Biochemist: The target is a MoaD/ThiS family protein from Candidatus Thermoplasmatota, possibly just one domain of it, and the binder is a 94-residue minibinder.

Target sequence: MKVKITRFPQDTSTIVEIKKGETVQMLLKKLQLRSDAVIVMRGSTPIPVDDTLDDEKELRILQVASGG

Starting binder sequence: SSLAFFRMIAGALASKQFRNKRMSARRTFHIFEILRQWWLKENGPSEQVERDFEEFKRFFAREAGVTPSSEEEHTGAEARAVVQKFLRKLRRRQ

Backbone model:
């Protein structure tokens, strides 16, 4: 399935192909992002990195690492 | 309302990647700033959120005994506990 990934504060978007049952952590690895440097949002709700992705159409990734 | 914003901050700090992770005060305040910027972009401008966020930053610094530039460390759970105290303060105003 295809998920639109929007990064903040960069305000860039990409489409990522994911498989049913993939986790947020696996998605972050595909994007070469560290789990300790981001917060992943479903709407206005932060979701844990071990959550599975099932019927997602869109996610937001907030870049929160200071200095880096 | 600003209650929803601060509940979201508490939720973010409860997540597995932060709960037991040691974070500097500087990093913690940076996280808060990113969450504020994102919230206002997604939900539109809010003077109430901006005023309460400035108050929250002072409250957090006082309660945690830190400054926004400090390298003193705490866990996400400890930071969340301070956010929950601020939420109780906000709820008393209702």
């Amino acid at each position: 399935m295809k998920v639109k990934i929007t990064r903040f504060p960069q305000d860039t978007s990409t489409i990522v192909e994911i498989k049913k049952g993939e986790t947020v952590q696996m998605l972050l690895k595909k994007l070469q992002l560290r789990s300790d440097a981001v917060i992943v949002m479903r709407g206005s709700t932060p979701i844990p990195v071990d959550d599975t992705l099932d019927d997602e159409k869109e996610l937001r990734i907030l870049q929160v690492a200071s200095g880096g | 309302s600003s209650l929803a914003f601060f509940r979201m901050i508490a939720g973010a700090l409860a997540s597995k990647q932060f709960r037991n992770k040691r974070m500097s005060a500087r990093r913690t305040f940076h996280i808060f700033e990113i969450l504020r910027q994102w919230w206002l972009k997604e939900n539109g401008p809010s003077e109430q959120v901006e005023r309460d966020f400035e108050e929250f930053k002072r409250f957090f610094a006082r309660e945690a005994g830190v400054t926004p530039s400090s390298e003193e460390e705490h866990t996400g759970a400890e930071a969340r506990a301070v956010v929950q105290k601020f939420l109780r303060k906000l709820r008393r105003r209702q």

Where do the two meet?

Structural biologist: Mostly on the target's strands and loops. The site offers nonpolar side chains, including Phe8, Ile39, Met41, Pro46, Leu62 and Val64, along with charged ones such as Asp11, Asp36, Asp50 and Arg60. The binder covers it with helix 1, helix 2 and the loop between them. Every structure and outcome here is computed by a model, and none is measured.

Each variant is compared with the template, meaning the best design so far, which is initially the starting sequence.

Biochemist: What happens with Phe18Leu + Ile34Met, in the binder's loop and helix 2?

Structural biologist: It ranks far lower. In the template, Phe18 rests against the target's Ile39, and Ile34 against its Phe8 and Val64. The variant cannot be placed reliably on the target, so there are no new contacts to interpret. Both mutations keep a hydrophobic side chain but alter its shape, which suggests that shape matters at one or both positions. The pair is dropped.

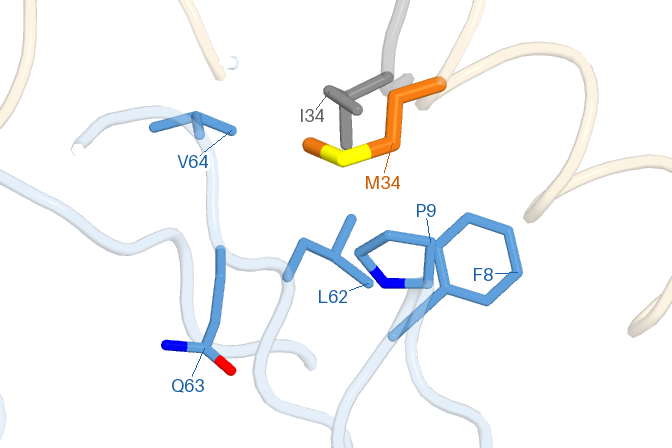
Ile34Met near the target's Phe8, Leu62 and Val64, with the old side chain gray, the new one orange and target residues blue. Throughout, dashed lines are the polar contacts of just the one model drawn; the text follows the consensus of the predictions, so the two can differ.

Biochemist: And Glu42Ala, farther along helix 2?

Structural biologist: Predicted affinity is lower. Glu42 lies against the target's Arg60 and forms a salt bridge with it, whereas alanine makes no lasting contact. The binder's Gln17 picks up a hydrogen bond to the backbone of target Ser35, evidently without making up the difference. Charge and reach disappear together here, so either could account for the drop.

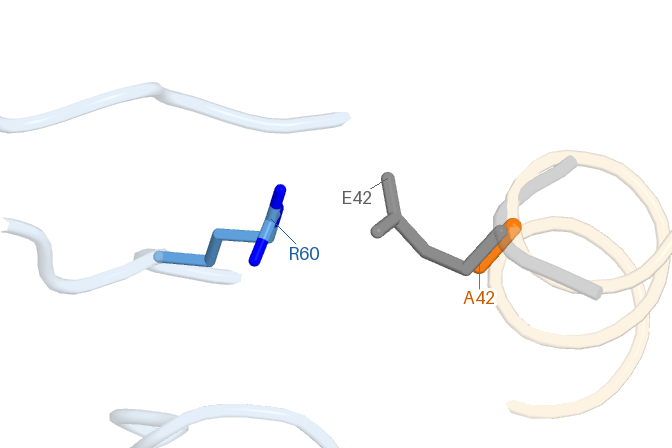
Glu42Ala beside the target's Arg60.

Biochemist: How does Gln17Val in the loop fare?

Structural biologist: It ranks about level with the template. Gln17 only grazes the target's Ser35, Val38, Pro48 and Val49, while valine settles against Ser35, Asp36 and Val49. A compact nonpolar group seems to be tolerated, but the closer contact brings no predicted benefit, and Gln17 stays.

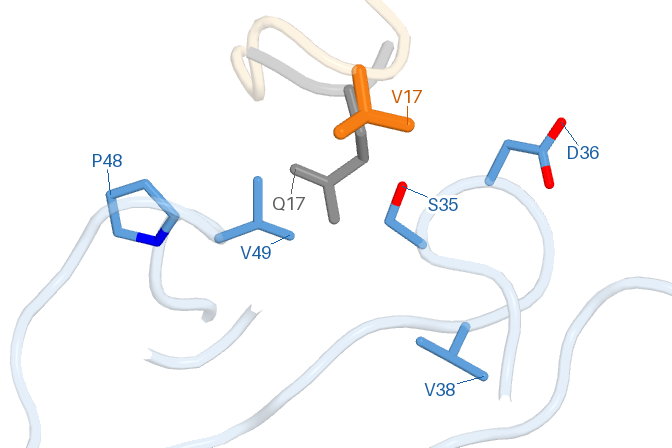
Gln17Val with the target's Ser35, Asp36, Val38, Pro48 and Val49.

Biochemist: What about Lys41Ala in helix 2?

Structural biologist: That variant ranks lower. Lys41 lies along the target's Phe8 and Asp11, and its amino group forms a salt bridge with Asp11. Alanine still meets Phe8 but is too short for the aspartate, so losing that polar partner is the likely cost.

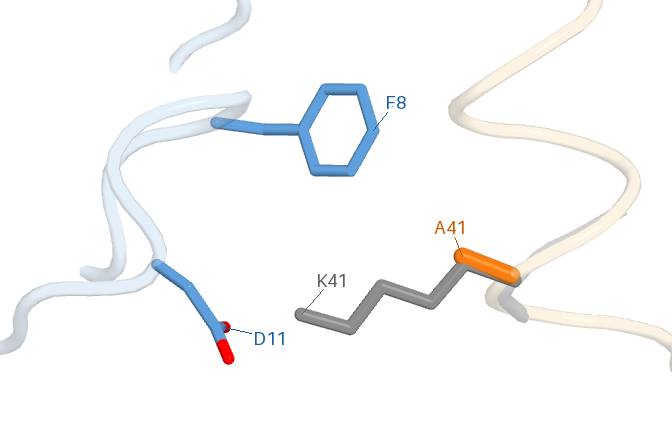
Lys41Ala next to the target's Phe8 and Asp11.

Biochemist: And Lys41Gln?

Structural biologist: Predicted affinity is essentially unchanged. Glutamine keeps the contact with Phe8 and replaces the salt bridge with a hydrogen bond to Asp11. I infer that a positive charge is optional, provided the side chain can reach the aspartate and donate a hydrogen bond. With nothing gained, the template keeps lysine.

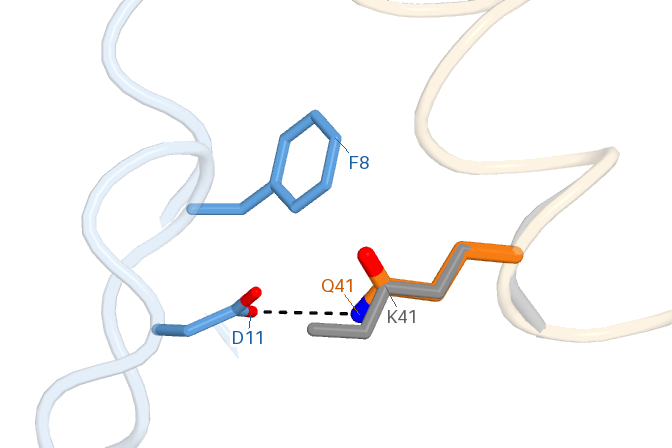
Lys41Gln with the target's Phe8 and Asp11.

Biochemist: What does Lys41Ser do?

Structural biologist: It lowers predicted affinity. Serine loses Asp11 and only brushes Phe8. Its hydroxyl can donate a hydrogen bond, but sits close to the binder's backbone. Taken together, the mutations at this position suggest that polarity helps only with enough length behind it.

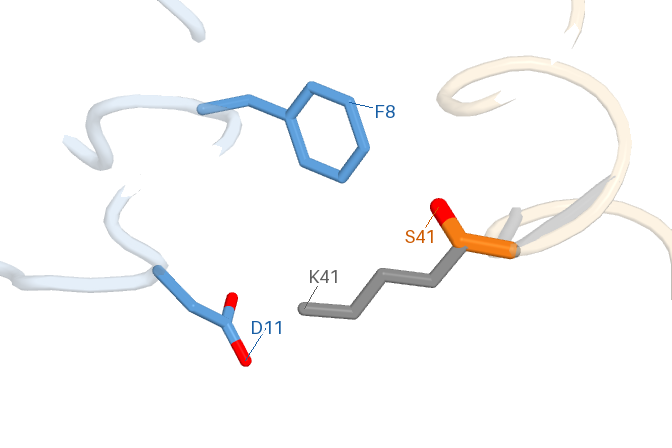
Lys41Ser near the target's Phe8 and Asp11.

Biochemist: How about Ala12Gln + Arg27Ser, one in each of the two helices?

Structural biologist: The pair ranks much lower. Ala12 sits against the target's Pro46, and glutamine extends that contact to Ile39. Meanwhile Arg27 donates a hydrogen bond to the backbone of target Asp36, which serine cannot maintain.

The effects spread, too. The binder's Ile34 gains the target's Pro9, but its Met8 loses Met41, its Trp38 loses Arg60, and its Lys41 no longer nestles against Asp11. Crowding at position 12 or the missing hydrogen bond could shift the binder, and this variant cannot separate the two.

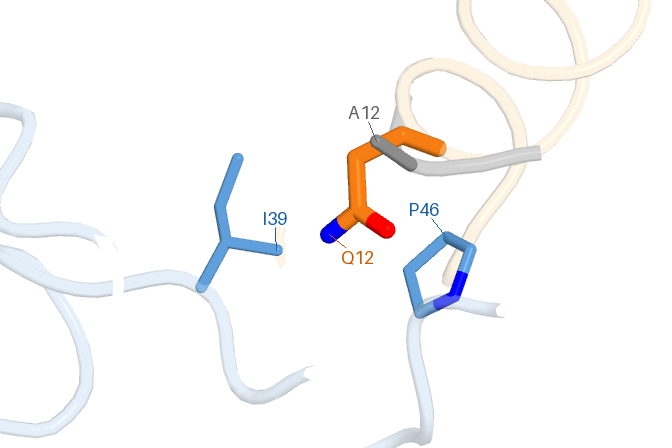
Ala12Gln beside the target's Ile39 and Pro46.

Biochemist: And Met8Tyr + Ile31Leu, also in helices 1 and 2?

Structural biologist: Predicted affinity is far lower. In the template, the binder's Met8 lies on the target's Met41 and Pro46, and Ile31 touches Val64. The variant has no dependable bound arrangement. A rigid ring may fit poorly where flexible methionine lay, or leucine's different branching may disturb the fit at Val64, but neither mutation can be singled out. The starting design is still the template.

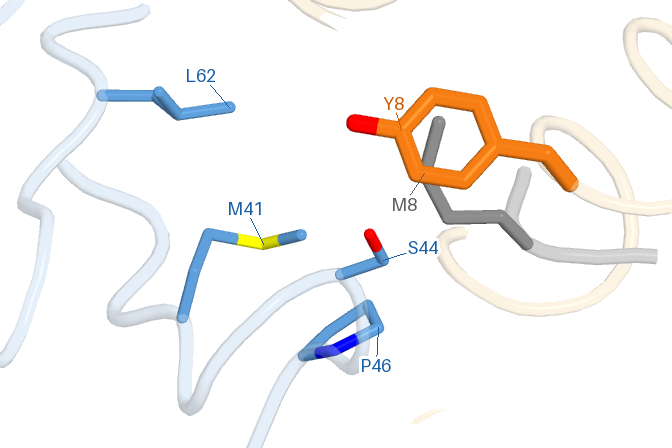
Met8Tyr among the target's Met41, Ser44, Pro46 and Leu62.

Biochemist: What comes of Ile34Ser in helix 2?

Structural biologist: It ranks far below the template. Isoleucine spans the target's Phe8 and Val64, while serine retains only Val64. A small polar group probably leaves this greasy patch poorly covered. Since the mutation comes alone, it is good evidence that position 34 needs nonpolar bulk.

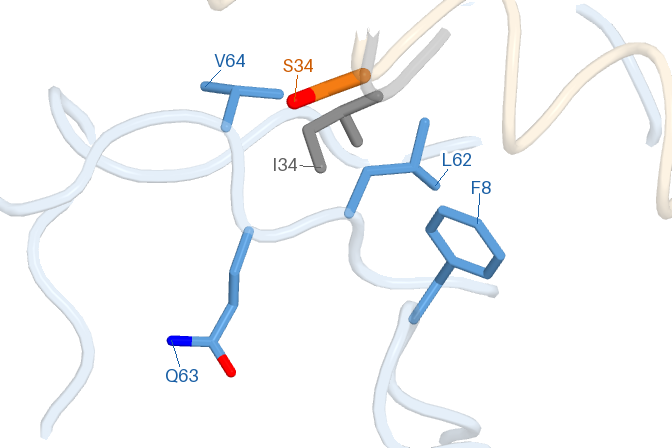
Ile34Ser with the target's Phe8, Leu62 and Val64.

Biochemist: And Trp38Phe, a turn along the same helix?

Structural biologist: Predicted affinity is higher, and this variant becomes the template. Tryptophan contacts the target's Phe8, Met41, Ser44, Arg60 and Leu62, and phenylalanine keeps all but Ser44. Elsewhere, the binder's Ile34 gains the target's Pro9, while Lys41 loses its close fit against Asp11. The smaller ring may let helix 2 seat more comfortably, although the contacts alone don't establish that.

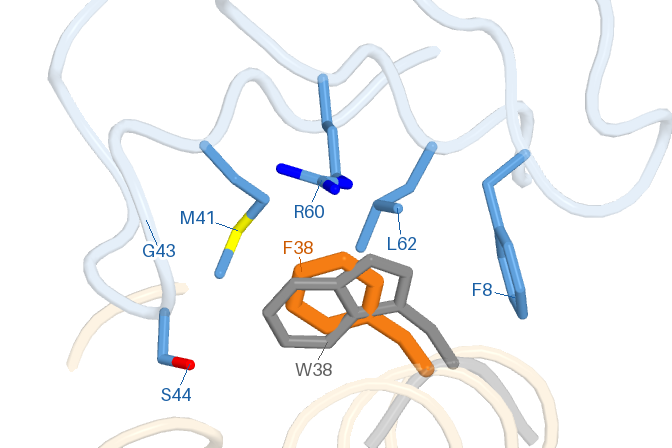
Trp38Phe surrounded by the target's Phe8, Met41, Ser44, Arg60 and Leu62.

Biochemist: Back in the loop, what does Gln17Leu give?

Structural biologist: A much lower rank. In this template Gln17 touches the target's Ser35, whereas leucine lies against Asp36. The binder also loses the salt bridge from Lys21 to Asp36, the hydrogen bond from Arg27 to that residue's backbone, and the contact between His30 and target Val64.

Valine was tolerated on the earlier template, so hydrophobicity alone is an unlikely explanation. Leucine branches farther from the backbone and may displace the polar contacts around Asp36.

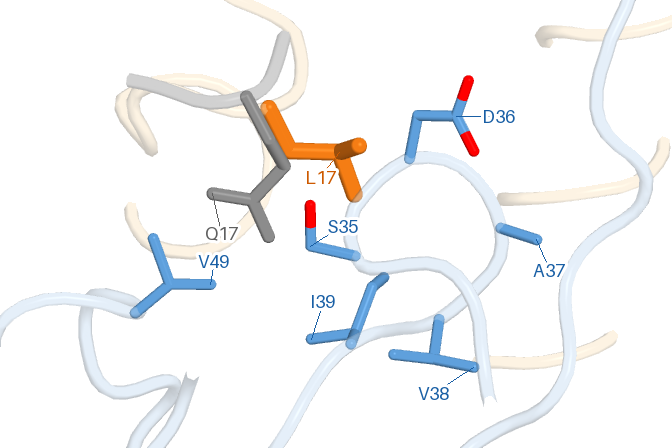
Gln17Leu near the target's Ser35, Asp36, Val38 and Val49.

Biochemist: How does Glu42Gln in helix 2 compare?

Structural biologist: It ranks about the same. Glutamine still lies against the target's Arg60, with a hydrogen bond in place of the salt bridge, though the binder's Leu35 loses touch with target Ile39. Given the drop with alanine, reaching Arg60 appears to matter more than carrying a negative charge. The template keeps Glu42.

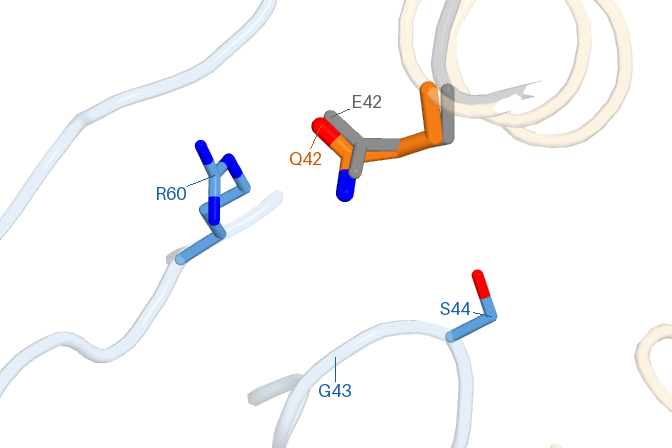
Glu42Gln with the target's Gly43, Ser44 and Arg60.

Biochemist: And Phe38Glu?

Structural biologist: Predicted affinity is far lower. Phe38 sits among the target's Phe8, Met41, Arg60 and Leu62, and with glutamate the model finds no convincing placement for the binder. The nearby arginine might look like a partner, but much of the surrounding surface is nonpolar. Burying a charge there, just a turn from the binder's own Glu42, is plausibly too costly.

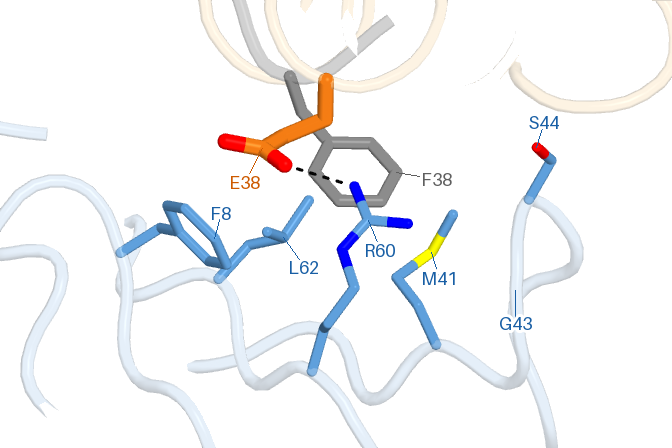
Phe38Glu amid the target's Phe8, Met41, Arg60 and Leu62.

Biochemist: What about its neighbor, with Gln37Trp?

Structural biologist: That ranks lower. Gln37 touches the target's Phe8, and tryptophan covers Pro9 as well. The binder's Phe38 also gains target Ser44. However, Ile34 loses both Phe8 and Pro9, and His30 loses Val64. The big ring seems to take over surface that Ile34 was using, so the added contact comes at a neighbor's expense. Gln37 stays.

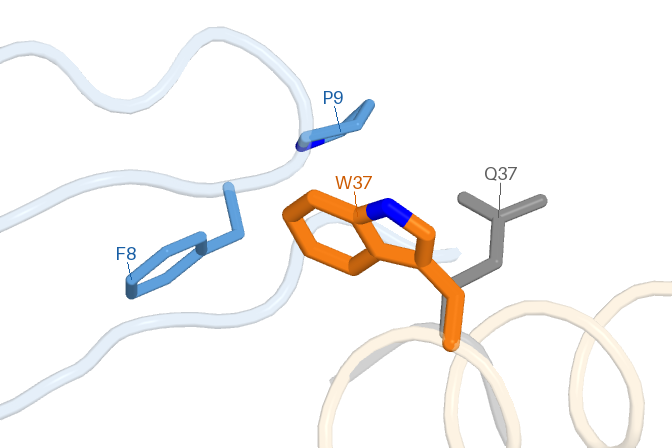
Gln37Trp beside the target's Phe8 and Pro9.

Biochemist: What happens with Ser15Leu in the loop?

Structural biologist: This variant ranks higher. Serine has no persistent contact with the target, while leucine reaches Pro46, Ile47 and Pro48. That stretch of target loop is nonpolar and suits a branched hydrocarbon side chain. The binder's Ala12 gives up a contact with target Ile39, but the newly covered surface apparently outweighs it. The template now carries Leu15 and Phe38.

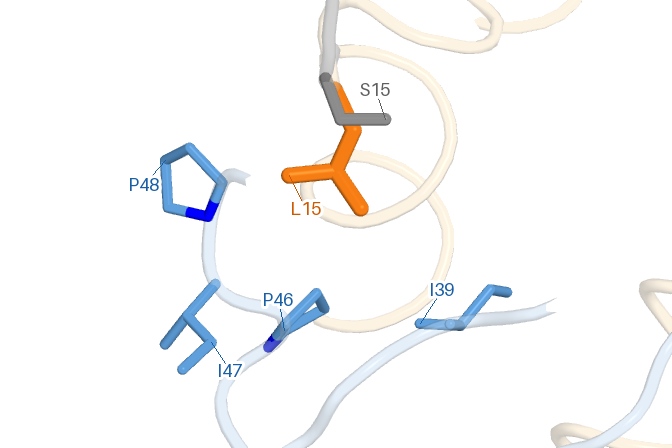
Ser15Leu with the target's Ile39, Pro46, Ile47 and Pro48.

Biochemist: And Ile34Val in helix 2?

Structural biologist: Predicted affinity hardly moves. Ile34 in this template contacts the target's Phe8, Pro9, Leu62 and Val64, and valine keeps just Phe8 and Val64. Serine failed to hold Phe8, so a nonpolar, beta-branched side chain spanning those two residues may be enough. Isoleucine is retained.

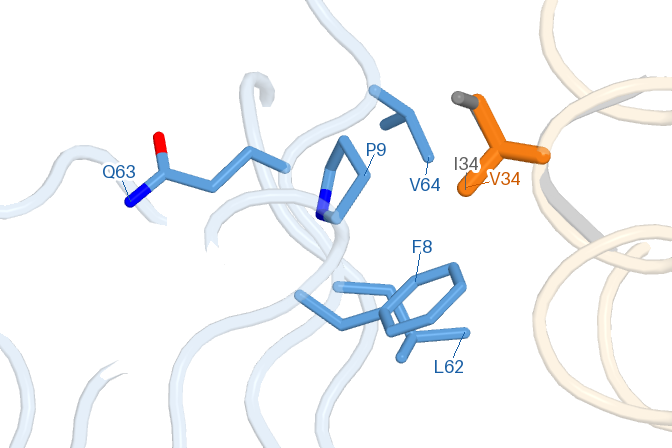
Ile34Val among the target's Phe8, Pro9, Leu62 and Val64.

Biochemist: How does Lys16Arg in the loop do?

Structural biologist: It ties, more or less, with the template. Both lysine and arginine form a salt bridge with the target's Asp50, so either long, positive side chain seems to serve. Neither removes the charge, which leaves the value of the bridge itself untested. Lys16 stays.

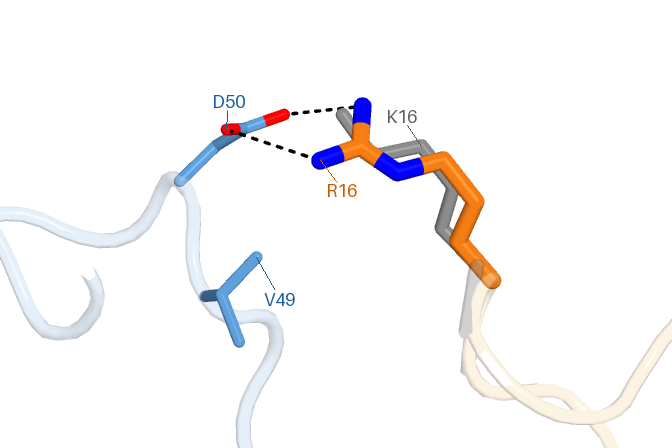
Lys16Arg near the target's Val49 and Asp50.

Biochemist: What about Phe38Asn + Glu42Met, both in helix 2?

Structural biologist: Predicted affinity is higher, and both mutations enter the template. Asparagine keeps phenylalanine's contacts with the target's Phe8 and Leu62, gives up Met41, and hydrogen-bonds to Arg60. Methionine lies against Arg60 without glutamate's salt bridge. Elsewhere, the binder's Asn43 gains a hydrogen bond to target Ser44, while its Met8 loses Ser44 and its Leu15 loses Pro46.

One reading is that the positions trade roles, with 38 now the polar partner for Arg60 and 42 the nonpolar cover. Unlike glutamate at 38, asparagine brings no charge to bury. Neither mutation appears alone, so the credit belongs to the pair.

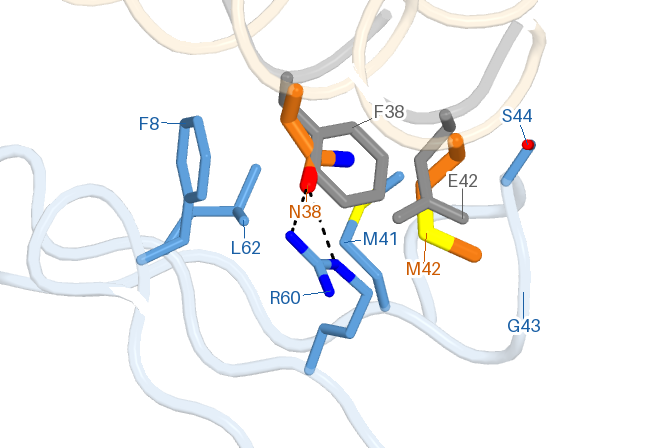
Phe38Asn + Glu42Met with the target's Phe8, Met41, Ser44, Arg60 and Leu62.

Biochemist: Which design is best overall?

Structural biologist: That last variant, which is Ser15Leu + Trp38Asn + Glu42Met relative to the start. It ranks far higher than the starting design and its interface is predicted with confidence, though whether it really binds is unknown.

Final binder sequence: SSLAFFRMIAGALALKQFRNKRMSARRTFHIFEILRQNWLKMNGPSEQVERDFEEFKRFFAREAGVTPSSEEEHTGAEARAVVQKFLRKLRRRQ

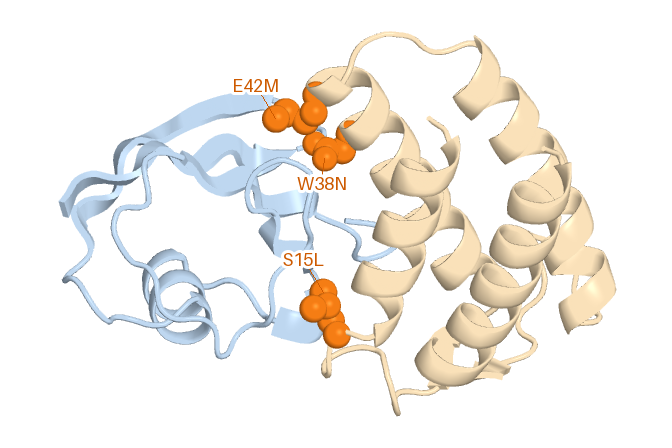
The whole final complex, with the target pale blue, the binder pale orange and the side chains that differ from the start as orange spheres.

Biochemist: So what does this target want from a binder?

Structural biologist: The predictions favor well-fitted nonpolar cover in two places: isoleucine or valine at binder position 34, spanning the target patch around Phe8 and Val64, and leucine at 15, against the target loop at Ile47 and Pro48. At 38 they prefer phenylalanine to tryptophan, and rank asparagine higher still when it is paired with methionine at 42.

Near the target's charges, they favor reach over an opposite charge. Position 41 takes lysine or glutamine for Asp11, and 42 needs a side chain long enough to meet Arg60. Lysine or arginine at 16 pairs with Asp50. The binder's Met8, Ala12, Phe18, Arg27 and Ile31 also sit in the interface and are sensible to keep, though the evidence for them comes only from paired mutations.

The predictions count against short side chains at 41 and 42, serine at 34 and glutamate at 38. They also disfavor bulk that appears to unseat neighboring contacts, as with leucine at 17 or tryptophan at 37.